The binder covers a mixed surface on the rhodanese domain of mouse thiosulfate sulfurtransferase/rhodanese-like domain-containing protein 3: a helical patch of aromatic and aliphatic side chains, bordered by loops rich in polar and charged groups. The binder is a nanobody of 120 residues. Every structure and binding effect described here is a computational prediction, not a measurement.

Target sequence: NSKDIMLIDVRNTLEILEQGKIPGSINIPLDEVGEALQMNPVDFKEKYCQVKPSKSDRLVFSCLAGVRSKKAMDTAISLGFNSAQHYAGGWKEWVTYEISEEK

Starting nanobody: QLQLVESGGGLVQAGGSMRLSCAASGTLYVLVMGWHRQAPGKQRELVARIMNGETYYDDSVKGRFTISRDNTKNTVYLQMNSLKVEDTAVYYCAALALSGSPSPRLYLYWGQGTQVTVSS

Predicted complex (target, then binder):
Amino acid sequence: NSKDIMLIDVRNTLEILEQGKIPGSINIPLDEVGEALQMNPVDFKEKYCQVKPSKSDRLVFSCLAGVRSKKAMDTAISLGFNSAQHYAGGWKEWVTYEISEEK
Amino acid sequence: QLQLVESGGGLVQAGGSMRLSCAASGTLYVLVMGWHRQAPGKQRELVARIMNGETYYDDSVKGRFTISRDNTKNTVYLQMNSLKVEDTAVYYCAALALSGSPSPRLYLYWGQGTQVTVSS
Repeated sequence: NSKDIMLIDVRNTLEILEQGKIPGSINIPLDEVGEALQMNPVDFKEKYCQVKPSKSDRLVFSCLAGVRSKKAMDTAISLGFNSAQHYAGGWKEWVTYEISEEK
Repeated sequence: QLQLVESGGGLVQAGGSMRLSCAASGTLYVLVMGWHRQAPGKQRELVARIMNGETYYDDSVKGRFTISRDNTKNTVYLQMNSLKVEDTAVYYCAALALSGSPSPRLYLYWGQGTQVTVSS
């Protein structure tokens, strides 16, 4: 259970480039989430470089501070991804921990 | 709740090797596991961590220490080679984990610490 999440960062790509990312997360900007989750698996893999999640997978959305990620979670649930959640603390919280520090 | 159980510390001569392990028990999703150390009179400092296969090492241990994750879940190891007297410290396992639903939050968990003593 604790190993089977897909962490999706819905910040825009420029935010990721300028600020950094939570390692292991994939970037799907908020305005792309609906289309991405309805995309066929081949196109998803080509665009996002990850295997498309199934509807039973636990998706955890994040953003800067929890607002966009909640919207993304609601979108995913509406599309049948009923195990979707969101990490409300987001990038702002992530950067407060020393163990998450990059060199 | 997440519990971190450390093992493997002790006394070793300079130049020697030692392996620490830390097992996380619980159902929380663990994003990061790693090791901090605290030498007498100093602040606790990050030594190494692993997040989804990506590793970080403090410059003082780079090339000598290797952090790895068991193919069993939520267990992390620190292989310490070419040990120096200045590596003497209490080593603490740490983990960042998501807990809660549907709005999980990030929590930092600590082990109890294990003493590593390197004699000259």

Numbering is sequential along each chain and follows no antibody scheme. At the outset, the target's helical Trp94, Tyr97 and Ile99 are surrounded by the binder's Leu31 and Val32 (CDR1), His36 and Leu46 (framework), Arg49 and Met51 (CDR2), and Leu96, Leu106 and Leu108 (CDR3). CDR2 also reaches target Pro23 and Gly24, while CDR3 runs along target Gln85 to Tyr87. Each step mutates the best binder so far, called the incumbent.

## Step 1: Leu28 and Tyr107

In this model, mutating leucine 28 to glycine and tyrosine 107 to glutamine appears to leave the binder far worse at binding. Leu28 has no steady target contact and Tyr107 only grazes target Tyr97, yet the variant cannot be placed reliably. The contacts do not explain the loss.

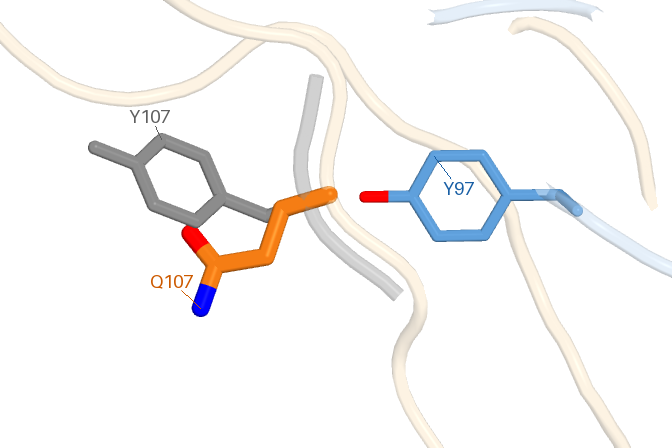
Tyrosine 107 (gray) to glutamine (orange) is shown beside target Tyr97 (blue), with the variant laid onto the earlier pose. Throughout, dashed lines are the polar contacts of just the one model drawn; the discussion ignores those that don't recur across predictions.

## Step 2: Gly34 and Ala94

Swapping glycine 34 to methionine and alanine 94 to asparagine is predicted to give a much weaker binder. Both small residues lightly touch target Ile99, and no dependable pose remains after the change. Larger side chains may crowd this spot or disturb the nanobody's own packing.

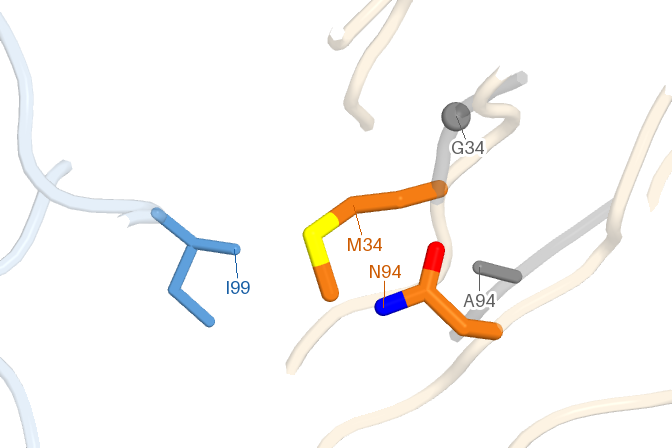
Glycine 34 to methionine and alanine 94 to asparagine are shown with target Ile99.

## Step 3: Tyr29 and Arg49

The variant taking tyrosine 29 to tryptophan and arginine 49 to histidine is expected to bind far less strongly. In the incumbent, Tyr29 rests on target Ile5, and Arg49 hydrogen-bonds to the backbone of target Ile99 and Glu101. Histidine may be too short for those bonds, but the variant's pose is uncertain and either mutation could be responsible.

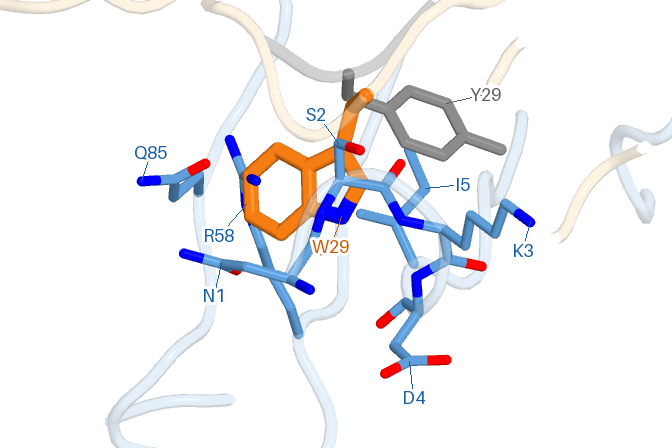
Tyrosine 29 to tryptophan is laid onto the earlier pose near target Lys3, Ile5, Arg58 and Gln85.

## Step 4: Glu54 and Pro102

With glutamate 54 changed to phenylalanine and proline 102 to tyrosine, the binder's modelled hold is much weaker. Glu54 brushes target Pro23, while Pro102 shares a backbone hydrogen bond with target His86. The variant has no clear placement; lost charge, added bulk or a looser CDR3 could each contribute.

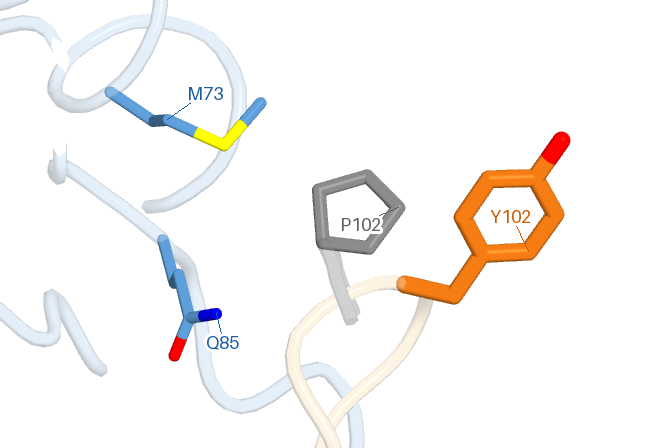
Proline 102 to tyrosine is laid onto the earlier pose near target Met73 and Gln85.

## Step 5: Met51 and Ser101

Once methionine 51 is mutated to alanine and serine 101 to glutamate, predicted binding becomes tighter, and this variant becomes the incumbent. Ala51 keeps methionine's contact with target Pro23 but gives up Trp94, and the new glutamate loses serine's hydrogen bond to target Gln85.

The benefit may therefore arise elsewhere. Although some other packing is lost, binder Arg44 gains a salt bridge with target Glu98, and binder Leu31 reaches target Leu7. Neither mutation can be credited alone.

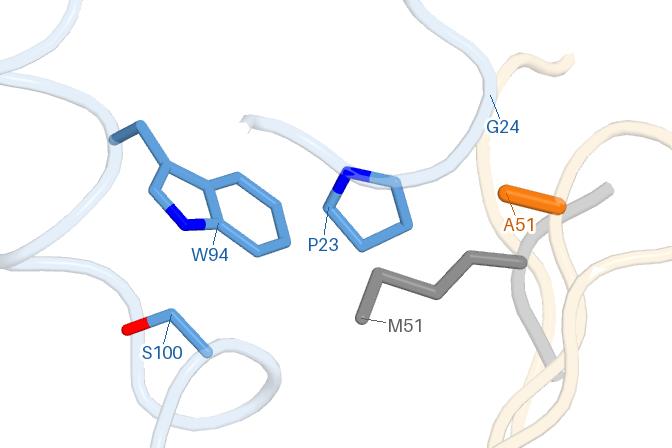
Methionine 51 to alanine is shown with target Pro23, Gly24, Trp94 and Ser100.

## Step 6: Asn52

Mutating asparagine 52 to glycine appears, in this model, to leave the binder far worse at binding. Asn52 lies against target Gly24, which glycine scarcely reaches, and binder Arg44 loses its salt bridge. Since the target has no side chain here, close contact probably depends on the binder supplying one.

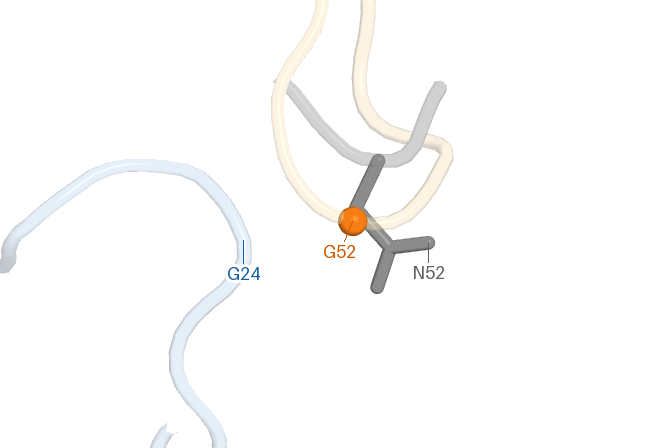
Asparagine 52 to glycine is shown with target Gly24.

## Step 7: Leu96 and Leu106

Swapping leucine 96 to proline and leucine 106 to proline is expected to give a much weaker binder. Together these leucines cover target Tyr87, Trp94 and Tyr97, and the Leu106 backbone hydrogen-bonds to that last tyrosine. No trustworthy pose survives, plausibly because proline offers less hydrophobic reach and constrains the CDR3 backbone.

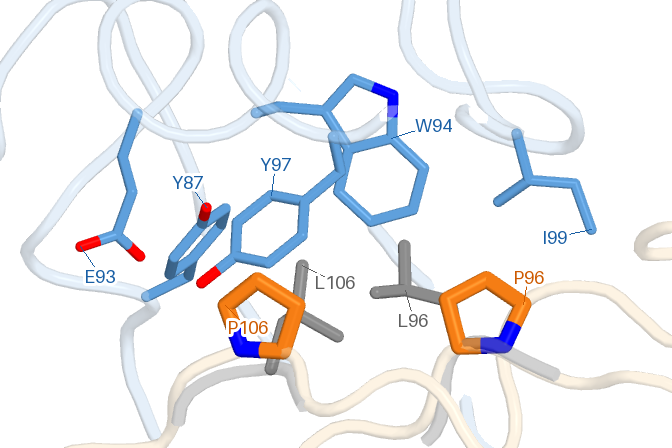
Leucine 96 to proline and leucine 106 to proline are shown with target Tyr87, Trp94 and Tyr97.

## Step 8: Val32 and Glu101

The variant taking valine 32 to alanine and glutamate 101 back to serine is predicted to bind less strongly. Valine fits against target Trp94 and Ile99, whereas alanine only skims them. Either residue at binder position 101 makes slight contact with target Gln85, so lost hydrophobic packing is the likelier, though unisolated, cause.

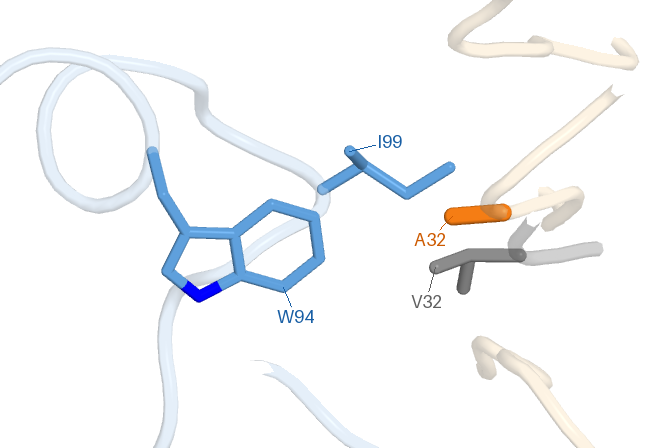
Valine 32 to alanine is shown with target Trp94 and Ile99.

## Step 9: Arg49 and Leu108

With arginine 49 changed to tryptophan and leucine 108 to asparagine, the computed hold on the target is far weaker. Tryptophan retains contact with target Pro23 but loses arginine's salt bridge to target Glu102, along with its packing and hydrogen bond at Ile99. Asn108 keeps target Tyr97 but also releases Ile99. Uncovering that isoleucine at both positions may explain much of the loss.

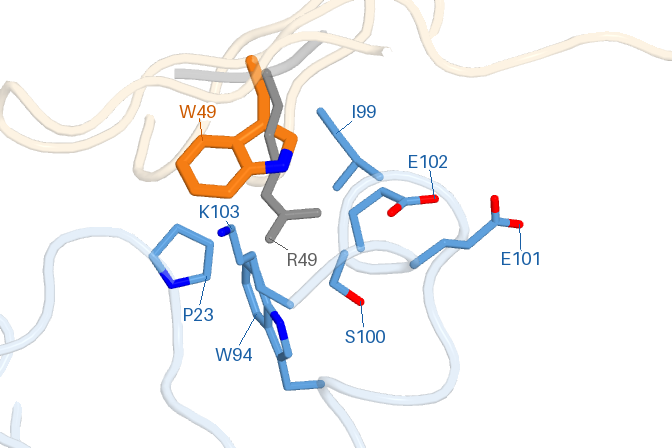
Arginine 49 to tryptophan is shown with target Pro23, Trp94, Ile99 and Glu102.

## Step 10: Val32 and Glu54

Once valine 32 is mutated to alanine and glutamate 54 to aspartate, predicted binding becomes weaker. Alanine again withdraws from the helical patch. In the incumbent, Glu54 forms a salt bridge with target Lys21, rests on Pro23 and hydrogen-bonds to the Gly24 backbone. Aspartate keeps the charge but only grazes Pro23, suggesting that length matters too.

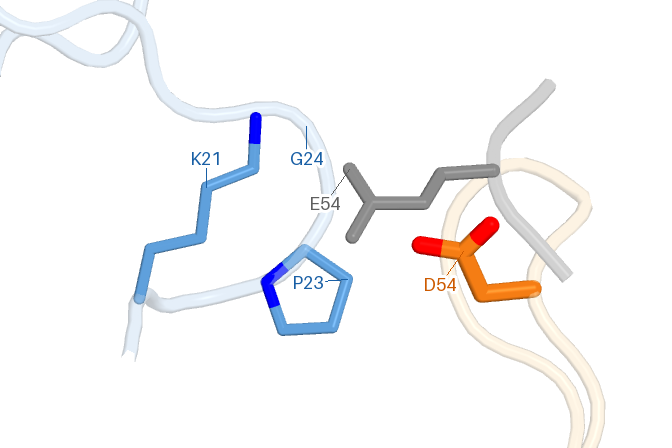
Glutamate 54 to aspartate is shown with target Lys21, Pro23 and Gly24.

## Step 11: Glu54

In this model, mutating glutamate 54 to histidine appears to leave the binder much worse at binding. The variant cannot be positioned with confidence, and here a single mutation is responsible. Histidine lacks the negative charge that pairs with target Lys21, which suggests that glutamate helps anchor CDR2 to this loop.

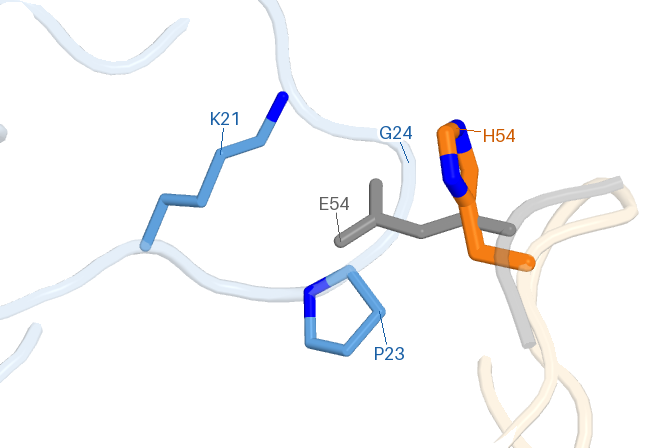
Glutamate 54 to histidine is shown with target Lys21, Pro23 and Gly24.

## Step 12: Glu101 and Leu108

Swapping glutamate 101 to arginine and leucine 108 to tyrosine is predicted to give a weaker binder. Tyrosine preserves the contacts with target Tyr97 and Ile99 and adds a hydrogen bond to the latter's backbone. The new arginine, however, brings positive charge close to target Arg58, and that repulsion may outweigh the added bond.

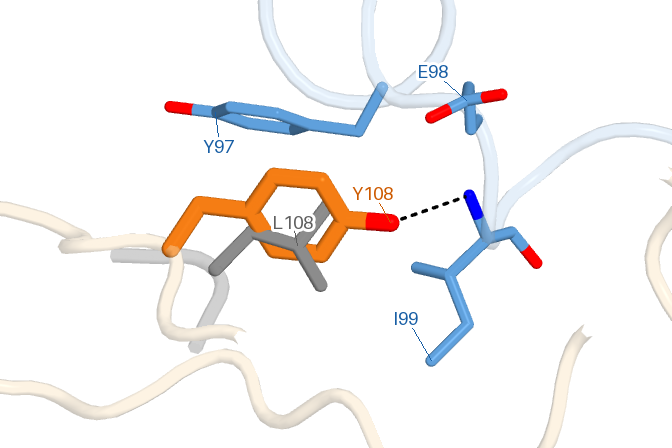
Leucine 108 to tyrosine is shown with target Tyr97, Glu98 and Ile99.

## Step 13: Asn52

The asparagine 52 to aspartate variant is predicted to bind more strongly, and it becomes the incumbent. Aspartate keeps the contact with target Gly24, hydrogen-bonds to its backbone and also meets Pro23. Similar in size to asparagine but a stronger hydrogen-bond acceptor, it seems well suited to exposed backbone. Meanwhile, binder Leu31 trades target Leu7 for Ile22 and Trp94, and binder Arg44 loses its salt bridge, which thus appears dispensable.

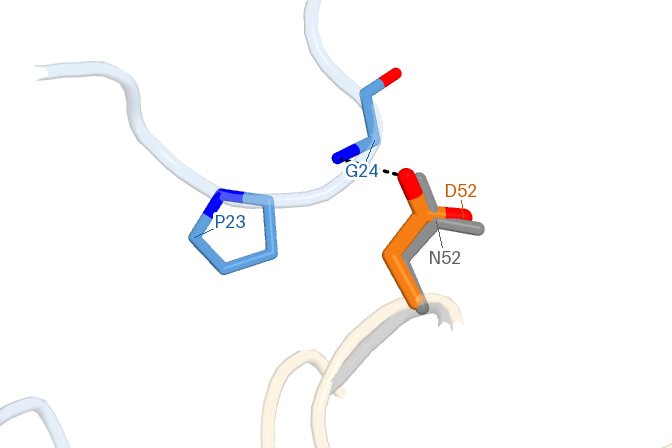
Asparagine 52 to aspartate is shown with target Pro23 and Gly24, the old binder laid onto the new pose.

## Step 14: Ser99 and Gly100

With serine 99 changed to glycine and glycine 100 to proline, the binder's modelled hold is weaker. Neither new residue touches the target steadily, whereas Gly100 brushes target Arg58 and Gln85. The pose shifts, and binder Leu31 leaves target Ile22 and Trp94, perhaps because the pair reshapes CDR3.

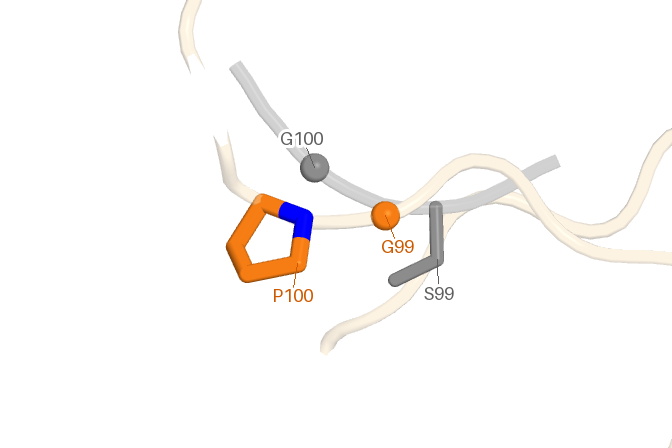
Serine 99 to glycine and glycine 100 to proline are shown, with no target residue near enough to draw.

## Step 15: Gly100

Once glycine 100 alone is mutated to proline, predicted binding becomes neither appreciably tighter nor weaker, and the incumbent stays. Proline now lies against target Arg58, and its backbone hydrogen-bonds to Gln85, but lost CDR1 contacts with target Lys3 and Ile22 may offset this. Proline by itself does not account for the preceding loss.

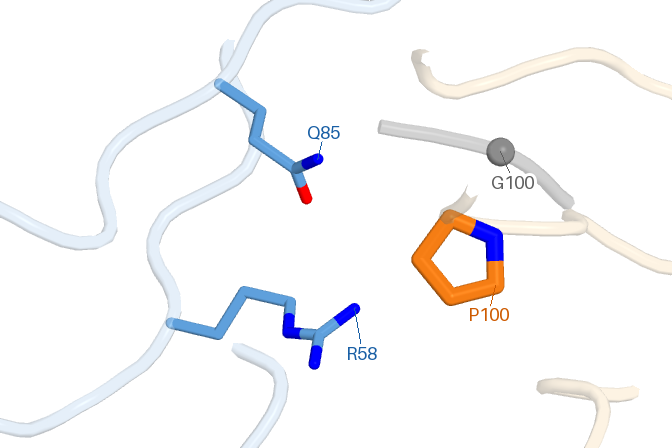
Glycine 100 to proline is shown with target Arg58 and Gln85.

## Step 16: Leu28 and Val32

In this model, mutating leucine 28 to phenylalanine and valine 32 to methionine appears to leave the binder worse at binding. Phenylalanine loses leucine's faint contact with target Lys3. Methionine keeps target Trp94 and Ile99 and adds Ser100, but binder Asp52 loses its hydrogen bond to target Gly24. The longer side chain may displace its neighbours, although its effect is not isolated.

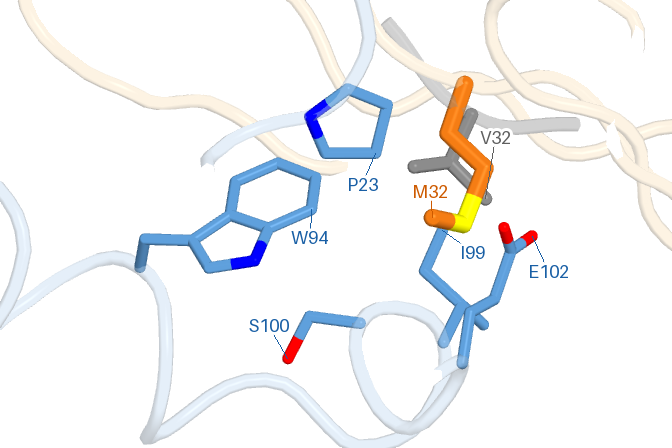
Valine 32 to methionine is shown with target Pro23, Trp94, Ile99 and Ser100.

## Step 17: Leu28 and Ser99

Swapping leucine 28 to aspartate and serine 99 to glycine is predicted to give a stronger binder, and both mutations are kept. Neither new residue contacts the target steadily, so direct contacts do not explain the gain. Nearby, binder Leu98 reaches target Leu7, and the backbone of binder Pro102 hydrogen-bonds to target Gln85. Gly99 may let CDR3 settle when no proline follows it, but Asp28 could equally contribute.

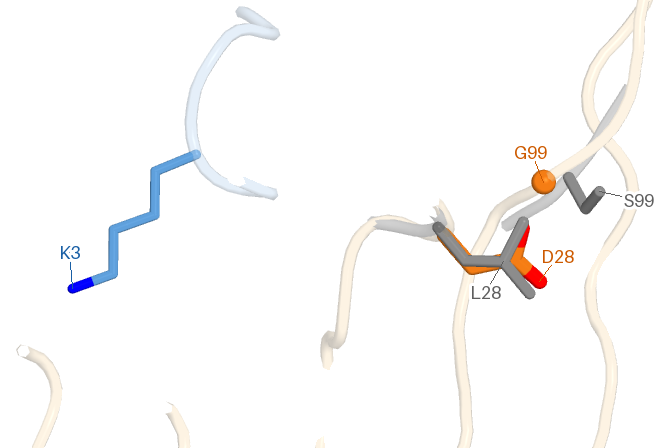
Leucine 28 to aspartate and serine 99 to glycine are shown with target Lys3.

## The resulting design and what the target favors

The best design comes from step 17 and is predicted to bind far better than the start. It carries Asp28, Ala51, Asp52, Gly99 and Glu101.

Final nanobody: QLQLVESGGGLVQAGGSMRLSCAASGTDYVLVMGWHRQAPGKQRELVARIADGETYYDDSVKGRFTISRDNTKNTVYLQMNSLKVEDTAVYYCAALALGGEPSPRLYLYWGQGTQVTVSS

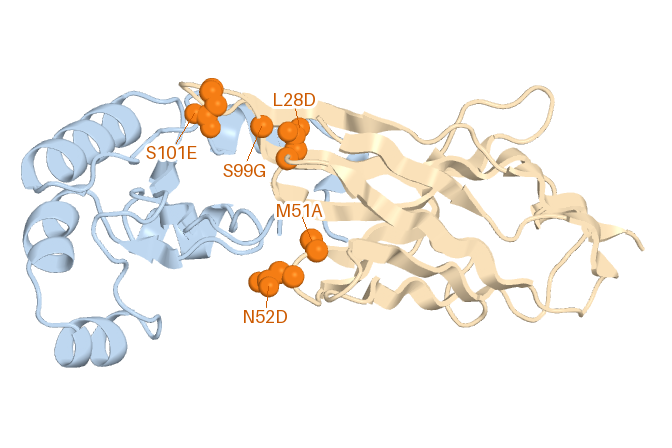
The final complex shows the target in pale blue, the binder in pale orange and the side chains that differ from the start as orange spheres.

The predictions favor a hydrophobic centre over target Tyr87, Trp94, Tyr97 and Ile99, supplied by binder Val32 and leucines 31, 46, 96, 98, 106 and 108. Valine seems the best size tested at position 32, although its smaller and larger replacements always come with another mutation.

Around that centre, they favor polar side chains of suitable reach: a long arginine at binder position 49 for the backbone of target Ile99 and Glu101, aspartate at 52 beside target Pro23, and glutamate at 54 near target Lys21. Positions 52 and 54 have the cleanest evidence, from single mutations, even though their polar contacts do not persist in every model. Alanine at binder position 51 and glutamate at 101 are favored as a pair, as are aspartate at 28 and glycine at 99.

With the caution that paired mutations share the blame, the predictions argue against enlarging binder positions 34 and 94, replacing CDR3 leucines 96 and 106 with proline, combining Gly99 with Pro100, and placing positive charge near target Arg58. They also favor leaving binder Tyr29, Pro102 and Tyr107 in place.